Nanobody variants against a bacterial addiction module antidote protein

The site on this bacterial addiction module antidote protein is mostly helical, with aliphatic and aromatic side chains lying among polar and charged ones. A binder faces the problem of covering the greasy surface without cutting the polar groups off from water or another partner.

Target sequence: MNIKKILKNTGDYKANLFRRIQNPCFSKIYLETAFEEYQKDGDTKPLLLAMRDVAEAQGGIGKLAKKTSINRQHLYDVLANKHNPKLDNWLNILSALGFKIKLERATN

Starting nanobody (VHH) sequence: EVQLVESGGGVVQPGGSLRLSCAASGSSIDLYIMYWYRQAAGIERELIATIYFEGKIKYVDSVKGRFTISRDNSENTMYLQMNSLRAEDTGLYYCAAIAFTGGVVSLYWGQGTLVTVSS

In silico complex, binder last:
Amino acid sequence: MNIKKILKNTGDYKANLFRRIQNPCFSKIYLETAFEEYQKDGDTKPLLLAMRDVAEAQGGIGKLAKKTSINRQHLYDVLANKHNPKLDNWLNILSALGFKIKLERATN
Amino acid sequence: EVQLVESGGGVVQPGGSLRLSCAASGSSIDLYIMYWYRQAAGIERELIATIYFEGKIKYVDSVKGRFTISRDNSENTMYLQMNSLRAEDTGLYYCAAIAFTGGVVSLYWGQGTLVTVSS
Repeated sequence: MNIKKILKNTGDYKANLFRRIQNPCFSKIYLETAFEEYQKDGDTKPLLLAMRDVAEAQGGIGKLAKKTSINRQHLYDVLANKHNPKLDNWLNILSALGFKIKLERATN
Repeated sequence: EVQLVESGGGVVQPGGSLRLSCAASGSSIDLYIMYWYRQAAGIERELIATIYFEGKIKYVDSVKGRFTISRDNSENTMYLQMNSLRAEDTGLYYCAAIAFTGGVVSLYWGQGTLVTVSS
């Protein structure tokens, strides 16, 4: 049984996910998972889209643009994976979403 | 990624009860929508029950009132309590988990546990 059939049986999972991301503890885990996957494969697209999901759950990209003082269209393009964001933008966006960055030493 | 292992299947008489377990490892079950599916011989897998992120539960009509899905995040395990079992409940029972992260949909299945209801 493929993913399309399972999602059809699930119903409106997008609304369910959206409501769950509004919970601060879940949004932290959601972003942490996206960062862990990024560290494995280097693909920024799922990470940026996960940040977009959190931004939408916090009131939308327009509100985030005000908090970050980033041009609204540029922020839209960054979170849609149309541009690779500069480090300043990554840090500014994470801070505006309510996150601090801590380094953890890898245990390889 | 999550690995799922079902257990608790067996042979039981009609009217009896079984409790199935779906033990997860590698990831927290809190990150997934989780399901029980079953498959009788020669038939496609059919949905039985769903437990959503926020804990909302849905059952198909044929099991409603007889089966109870639950999960225990501290044990990272989902359960299916099956009561008032009938011959038509015989089949291979699978747990499944689906995750959504940044538009990526990932689907995971267990290998199944056999339930036989016979007199």

Nothing was measured in a laboratory: every structure and every outcome came from computation. Each variant was compared with the template, meaning the best design up to that point, initially the starting nanobody. All mutations were in the binder, and target residues are identified as such. Numbering runs sequentially along each chain and follows no antibody scheme.

1. Mutating tyrosine 52 to lysine in CDR2 made predicted binding weaker. Tyr52 had hydrogen-bonded to the backbone of target Thr10 and rested against target Thr10 and Asn16. The variant could not be placed reliably, so its contacts are unknown, but a flexible, charged chain probably suited this uncharged patch less well than the ring. The template kept tyrosine.

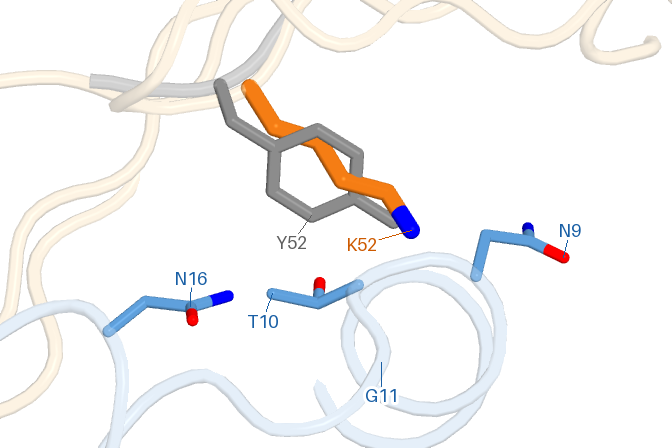
Tyrosine 52 to lysine, with the old side chain in gray, the new one in orange and target Asn9, Thr10, Gly11 and Asn16 in blue. Throughout, dashed lines are the polar contacts of just the one model drawn; the discussion ignores those that don't recur across predictions.

2. Phenylalanine 53 to threonine in CDR2, together with phenylalanine 100 to glutamine in CDR3, was strongly disfavored by the calculation. Phe53 had touched target Asn16, Leu17, Arg20 and Phe26, while Phe100 had covered target Leu7, Tyr13 and Leu17. No dependable complex emerged. Exchanging both rings for polar groups plausibly removed more hydrophobic contact than this template could spare, and the pair was dropped.

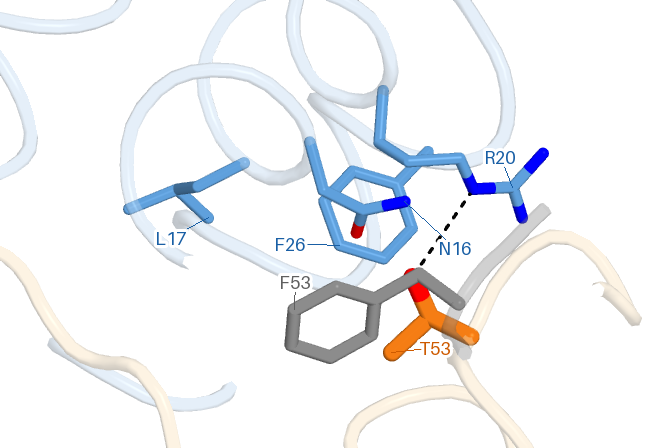
Phenylalanine 53 to threonine, beside target Asn16, Leu17, Arg20 and Phe26.

3. With glycine 102 to tryptophan in CDR3, the modelled interaction got weaker. The backbone of Gly102 had formed a hydrogen bond with target Tyr30. A bulky indole may have crowded the site or changed the loop shape behind that bond, although the variant's structure was too uncertain to tell. Glycine stayed.

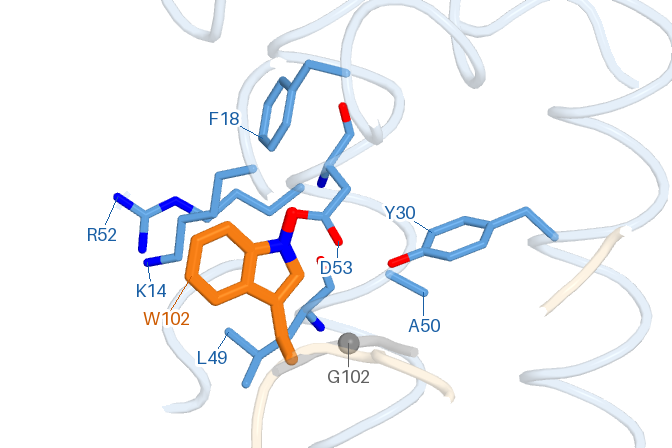
Glycine 102 to tryptophan, among target residues including Tyr30, Leu49, Ala50 and Asp53.

4. Changing isoleucine 98 to glutamate in CDR3 left predicted binding far weaker. Ile98 had lain against target Ile6 and Leu7. The calculation gave no trustworthy arrangement for the variant, but the likely cost was pulling a carboxylate out of water beside hydrocarbon side chains that could not compensate its charge. The mutation was discarded.

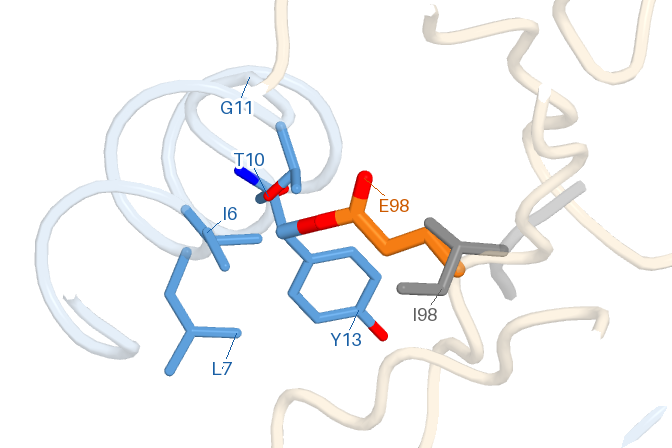
Isoleucine 98 to glutamate, near target Ile6, Leu7, Thr10 and Tyr13.

5. Tyrosine 35 to phenylalanine in CDR1 and isoleucine 98 to phenylalanine in CDR3 were jointly disfavored by the calculation. Tyr35 had contacted target Ile6 and hydrogen-bonded to target Thr10, and Ile98 had also met target Ile6. The missing hydroxyl, the larger side chain at 98, or both could have been responsible. The binding geometry was unresolved, and neither mutation was kept.

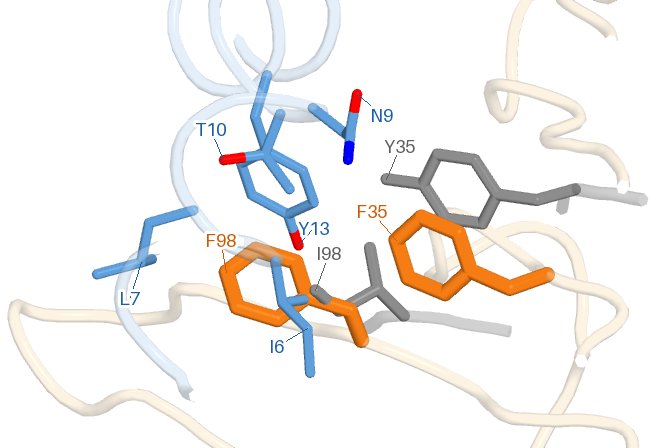
Tyrosine 35 to phenylalanine and isoleucine 98 to phenylalanine, with target Ile6, Leu7, Thr10 and Tyr13.

6. After mutation of glutamate 54 to asparagine in CDR2, predicted binding was weaker. Glu54 had made a hydrogen bond to target Asn16 and a salt bridge to target Arg19. A neutral amide cannot preserve that charge pairing, which may explain the result, though the new contacts could not be assigned. The template was unchanged.

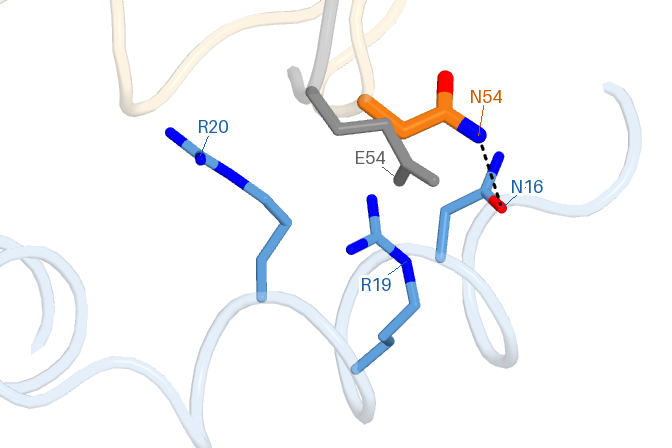
Glutamate 54 to asparagine, beside target Asn16, Arg19 and Arg20.

7. Combining leucine 31 to threonine in CDR1 with phenylalanine 100 to leucine in CDR3 weakened the modelled interaction. Leu31 had leaned on target Phe26 and Ile29, and Phe100 on target Leu7, Tyr13 and Leu17. Both replacements offered less nonpolar surface, but their effects could not be separated and the complex was poorly defined. The pair was set aside.

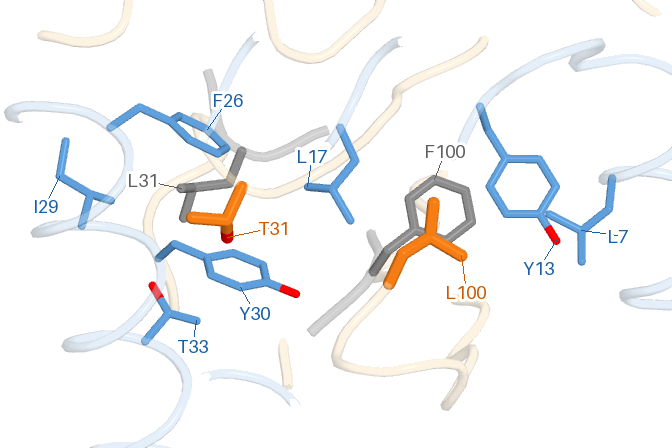
Leucine 31 to threonine and phenylalanine 100 to leucine, with target Leu7, Tyr13, Leu17, Phe26 and Ile29.

8. Mutating threonine 101 to leucine in CDR3 made predicted binding stronger. Thr101 had touched target Tyr30 and Ala34. Leu101 kept both contacts and also reached target Thr33 and Glu37, so the longer, nonpolar side chain appeared to cover successive turns of the helix more fully. This variant became the template.

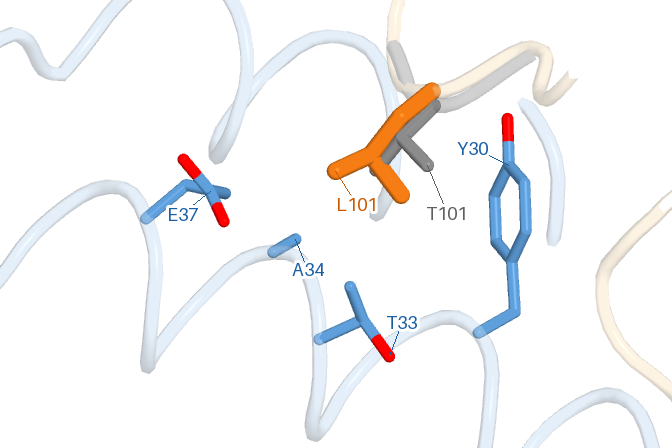
Threonine 101 to leucine, alongside target Tyr30, Thr33, Ala34 and Glu37.

9. Leucine 107 to phenylalanine in CDR3 left predicted binding about the same. Either side chain sat against target Ile3 and Ile6, suggesting that leucine already supplied enough hydrophobic surface. Elsewhere, the Phe100 backbone gained a hydrogen bond to target Tyr30, while Tyr35 and Ile98 lost touch with target Ile6, as did Leu101 with target Glu37. Leu107 was retained.

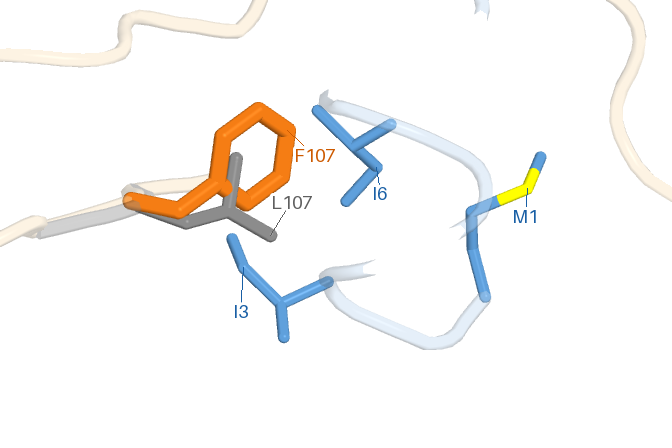
Leucine 107 to phenylalanine, near target Met1, Ile3 and Ile6.

10. On its own, phenylalanine 53 to threonine was neither favored nor disfavored by the calculation. Thr53 gave up the ring's contact with target Leu17, but still touched target Arg20 and Phe26 and hydrogen-bonded to target Asn16. Asp30 also met target Ile29, and framework Tyr37 hydrogen-bonded to target Asn9. These gains may have offset the losses, which included contacts from Ile98 and Leu101. The template kept Phe53.

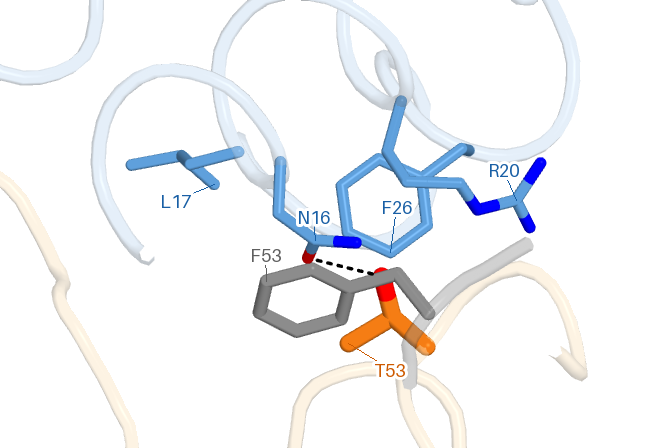
Phenylalanine 53 to threonine, with target Asn16, Leu17, Arg20 and Phe26.

11. With leucine 31 to tryptophan in CDR1, the modelled interaction was essentially unchanged. Leu31 had contacted target Phe26, Ile29 and Thr33 in this template, and the indole added target Tyr30. The patch seemed to have room for a large aromatic group, but the extra contact brought no evident benefit, so leucine stayed.

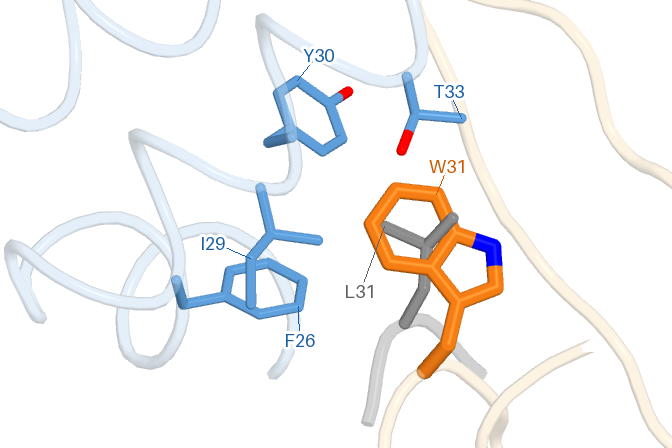
Leucine 31 to tryptophan, beside target Phe26, Ile29, Tyr30 and Thr33.

12. Changing alanine 99 to arginine in CDR3 made predicted binding far stronger. Ala99 had made no consistent contact with the target, whereas Arg99 formed a salt bridge with target Glu37, which Leu101 ceased to touch. The long, positive side chain probably served this carboxylate much better than a hydrocarbon neighbor alone. Arg99 joined Leu101 in the template.

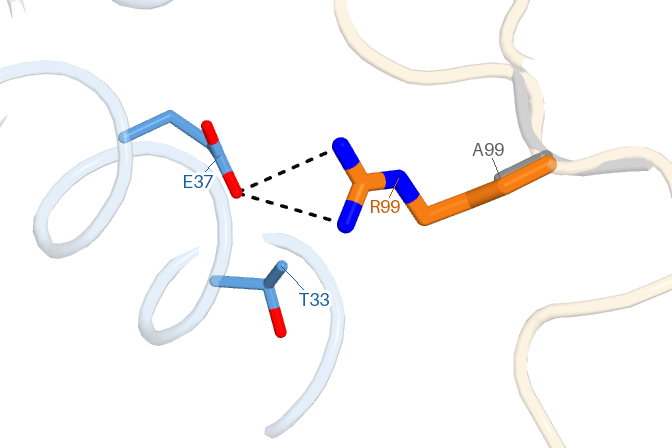
Alanine 99 to arginine, near target Thr33 and Glu37.

13. Phenylalanine 53 to threonine and phenylalanine 100 to glutamine were paired again, and predicted binding held roughly level. Thr53 hydrogen-bonded to target Arg20 and touched target Phe26. Gln100 lay against target Tyr13 and Leu17, with a backbone hydrogen bond to the former, while Ile98 took over the contact with target Leu7. The contrast with variant 2 suggests that Arg99 and Leu101 had made the interface less dependent on the two rings. The pair was not adopted.

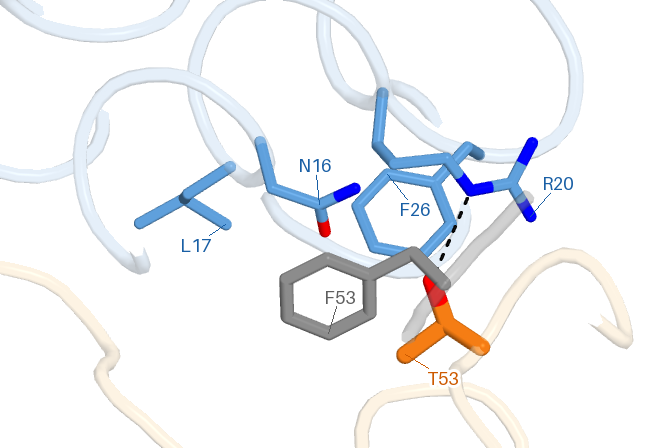
Phenylalanine 53 to threonine, shown with target Asn16, Leu17, Arg20 and Phe26.

14. Aspartate 30 to isoleucine in CDR1, with phenylalanine 100 to isoleucine in CDR3, made little difference to the modelled interaction. Asp30 had only grazed target Phe26 and Ile29, and Ile30 settled against the latter. Ile100 kept target Tyr13 and Leu17 but did not reach target Leu7. An aliphatic residue at 100 thus seemed tolerable in this combination. Neither mutation was carried forward.

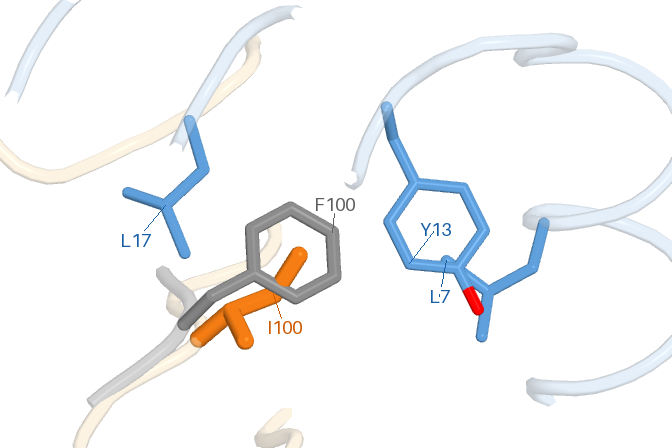
Phenylalanine 100 to isoleucine, beside target Leu7, Tyr13 and Leu17.

15. Tyrosine 52 to leucine in CDR2, together with phenylalanine 100 to leucine in CDR3, was favored by the calculation. Leu52 stayed against target Thr10 and Asn16 without the tyrosine's hydrogen bond, and Leu100 retained target Tyr13 and Leu17. Contact with target Leu7 passed to Ile98, and Asp30 gained a salt bridge to target Arg20. The smaller side chains may have let the loops seat better, though neither can be credited alone. Both entered the template.

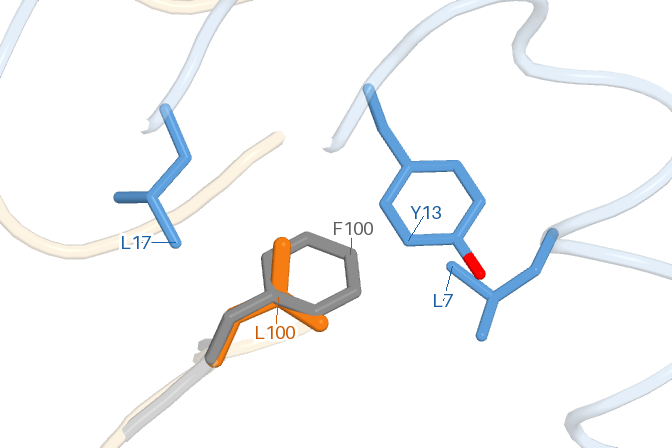
Phenylalanine 100 to leucine, beside target Leu7, Tyr13 and Leu17.

16. When phenylalanine 53 to threonine was made in this template, the modelled interaction got weaker. Thr53 hydrogen-bonded to target Asn16 but lacked the ring's contacts with target Leu17, Arg20 and Phe26. Leu52, Leu100 and Val105 also parted from target Thr10, Leu17 and Leu7, respectively. Given the tolerance in variants 10 and 13, the ring may have mattered more once positions 52 and 100 were smaller. Phe53 remained.

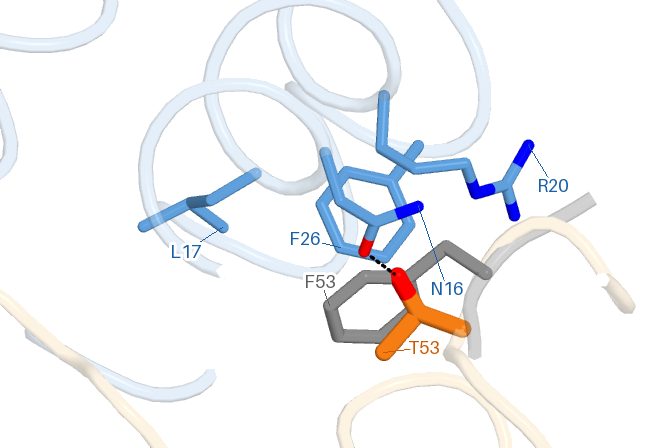
Phenylalanine 53 to threonine, near target Asn16, Leu17, Arg20 and Phe26.

17. Mutating leucine 101 to phenylalanine in CDR3 made predicted binding far weaker. The ring met target Tyr30, Thr33 and Ala34 just as leucine had, so its own contacts did not explain the drop. However, Arg99, Leu100 and Val104 lost close packing with target Glu37, Leu17 and Pro46, respectively. The added bulk may have displaced CDR3, outweighing new contacts from Leu31 and Lys58. The template kept Leu101.

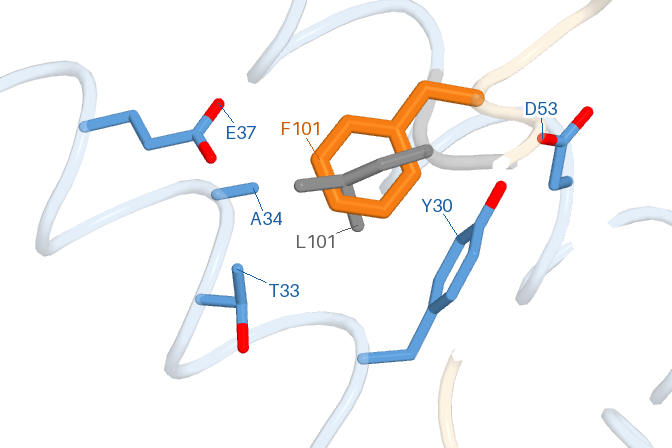
Leucine 101 to phenylalanine, with target Tyr30, Thr33, Ala34, Glu37 and Asp53.

18. After mutation of valine 104 to alanine in CDR3, predicted binding was much as before. Both residues touched target Pro46, and Leu52 picked up a contact with target Tyr13. A methyl group appeared sufficient here but offered no advantage, and valine stayed.

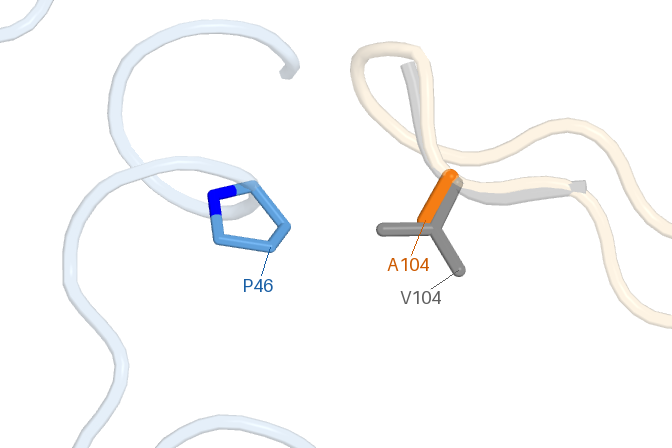
Valine 104 to alanine, next to target Pro46.

The best design overall was variant 15, which carried tyrosine 52 to leucine, alanine 99 to arginine, phenylalanine 100 to leucine and threonine 101 to leucine. Its predicted binding was far stronger than that of the starting nanobody, and its interface was modelled with confidence.

Final sequence: EVQLVESGGGVVQPGGSLRLSCAASGSSIDLYIMYWYRQAAGIERELIATILFEGKIKYVDSVKGRFTISRDNSENTMYLQMNSLRAEDTGLYYCAAIRLLGGVVSLYWGQGTLVTVSS

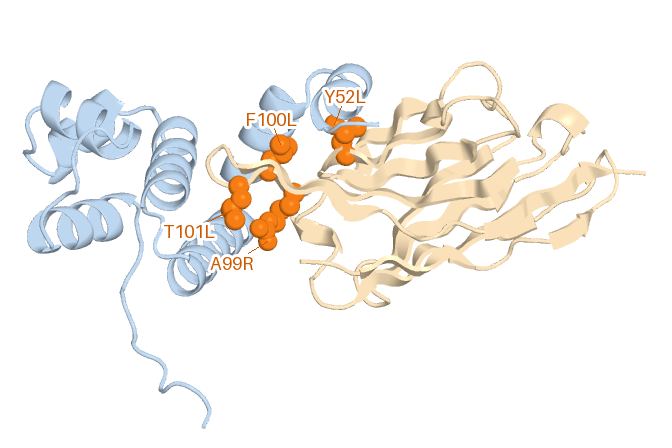
The whole final complex, with the target in pale blue, the binder in pale orange and the side chains that differ from the start as orange spheres.

The predictions favored a largely hydrophobic binding face with well-placed charges. The clearest preferences lay in CDR3: arginine at 99 to pair with target Glu37, and leucine at 101 to cover target Tyr30, Thr33 and Ala34. They also favored keeping Ile98 against target Ile6 and Leu7, and Gly102 with its backbone bond to target Tyr30. Leucines at 52 and 100 were favored as a pair, and in their company position 53 did better with phenylalanine, spanning target Leu17, Arg20 and Phe26. Glutamate was preferred to asparagine at 54, near the target's arginines. Positions 31 and 107 accepted either leucine or a larger aromatic residue, and 104 accepted valine or alanine.

The calculations argued against lysine at 52, glutamate at 98, and bulky rings at 101 or 102. Threonine at 31 and phenylalanines at 35 and 98 were disfavored only within double mutants, so their individual costs remain uncertain. Threonine at 53 was harmless in some templates and costly in another, so a predicted tolerance is worth rechecking whenever neighboring residues change.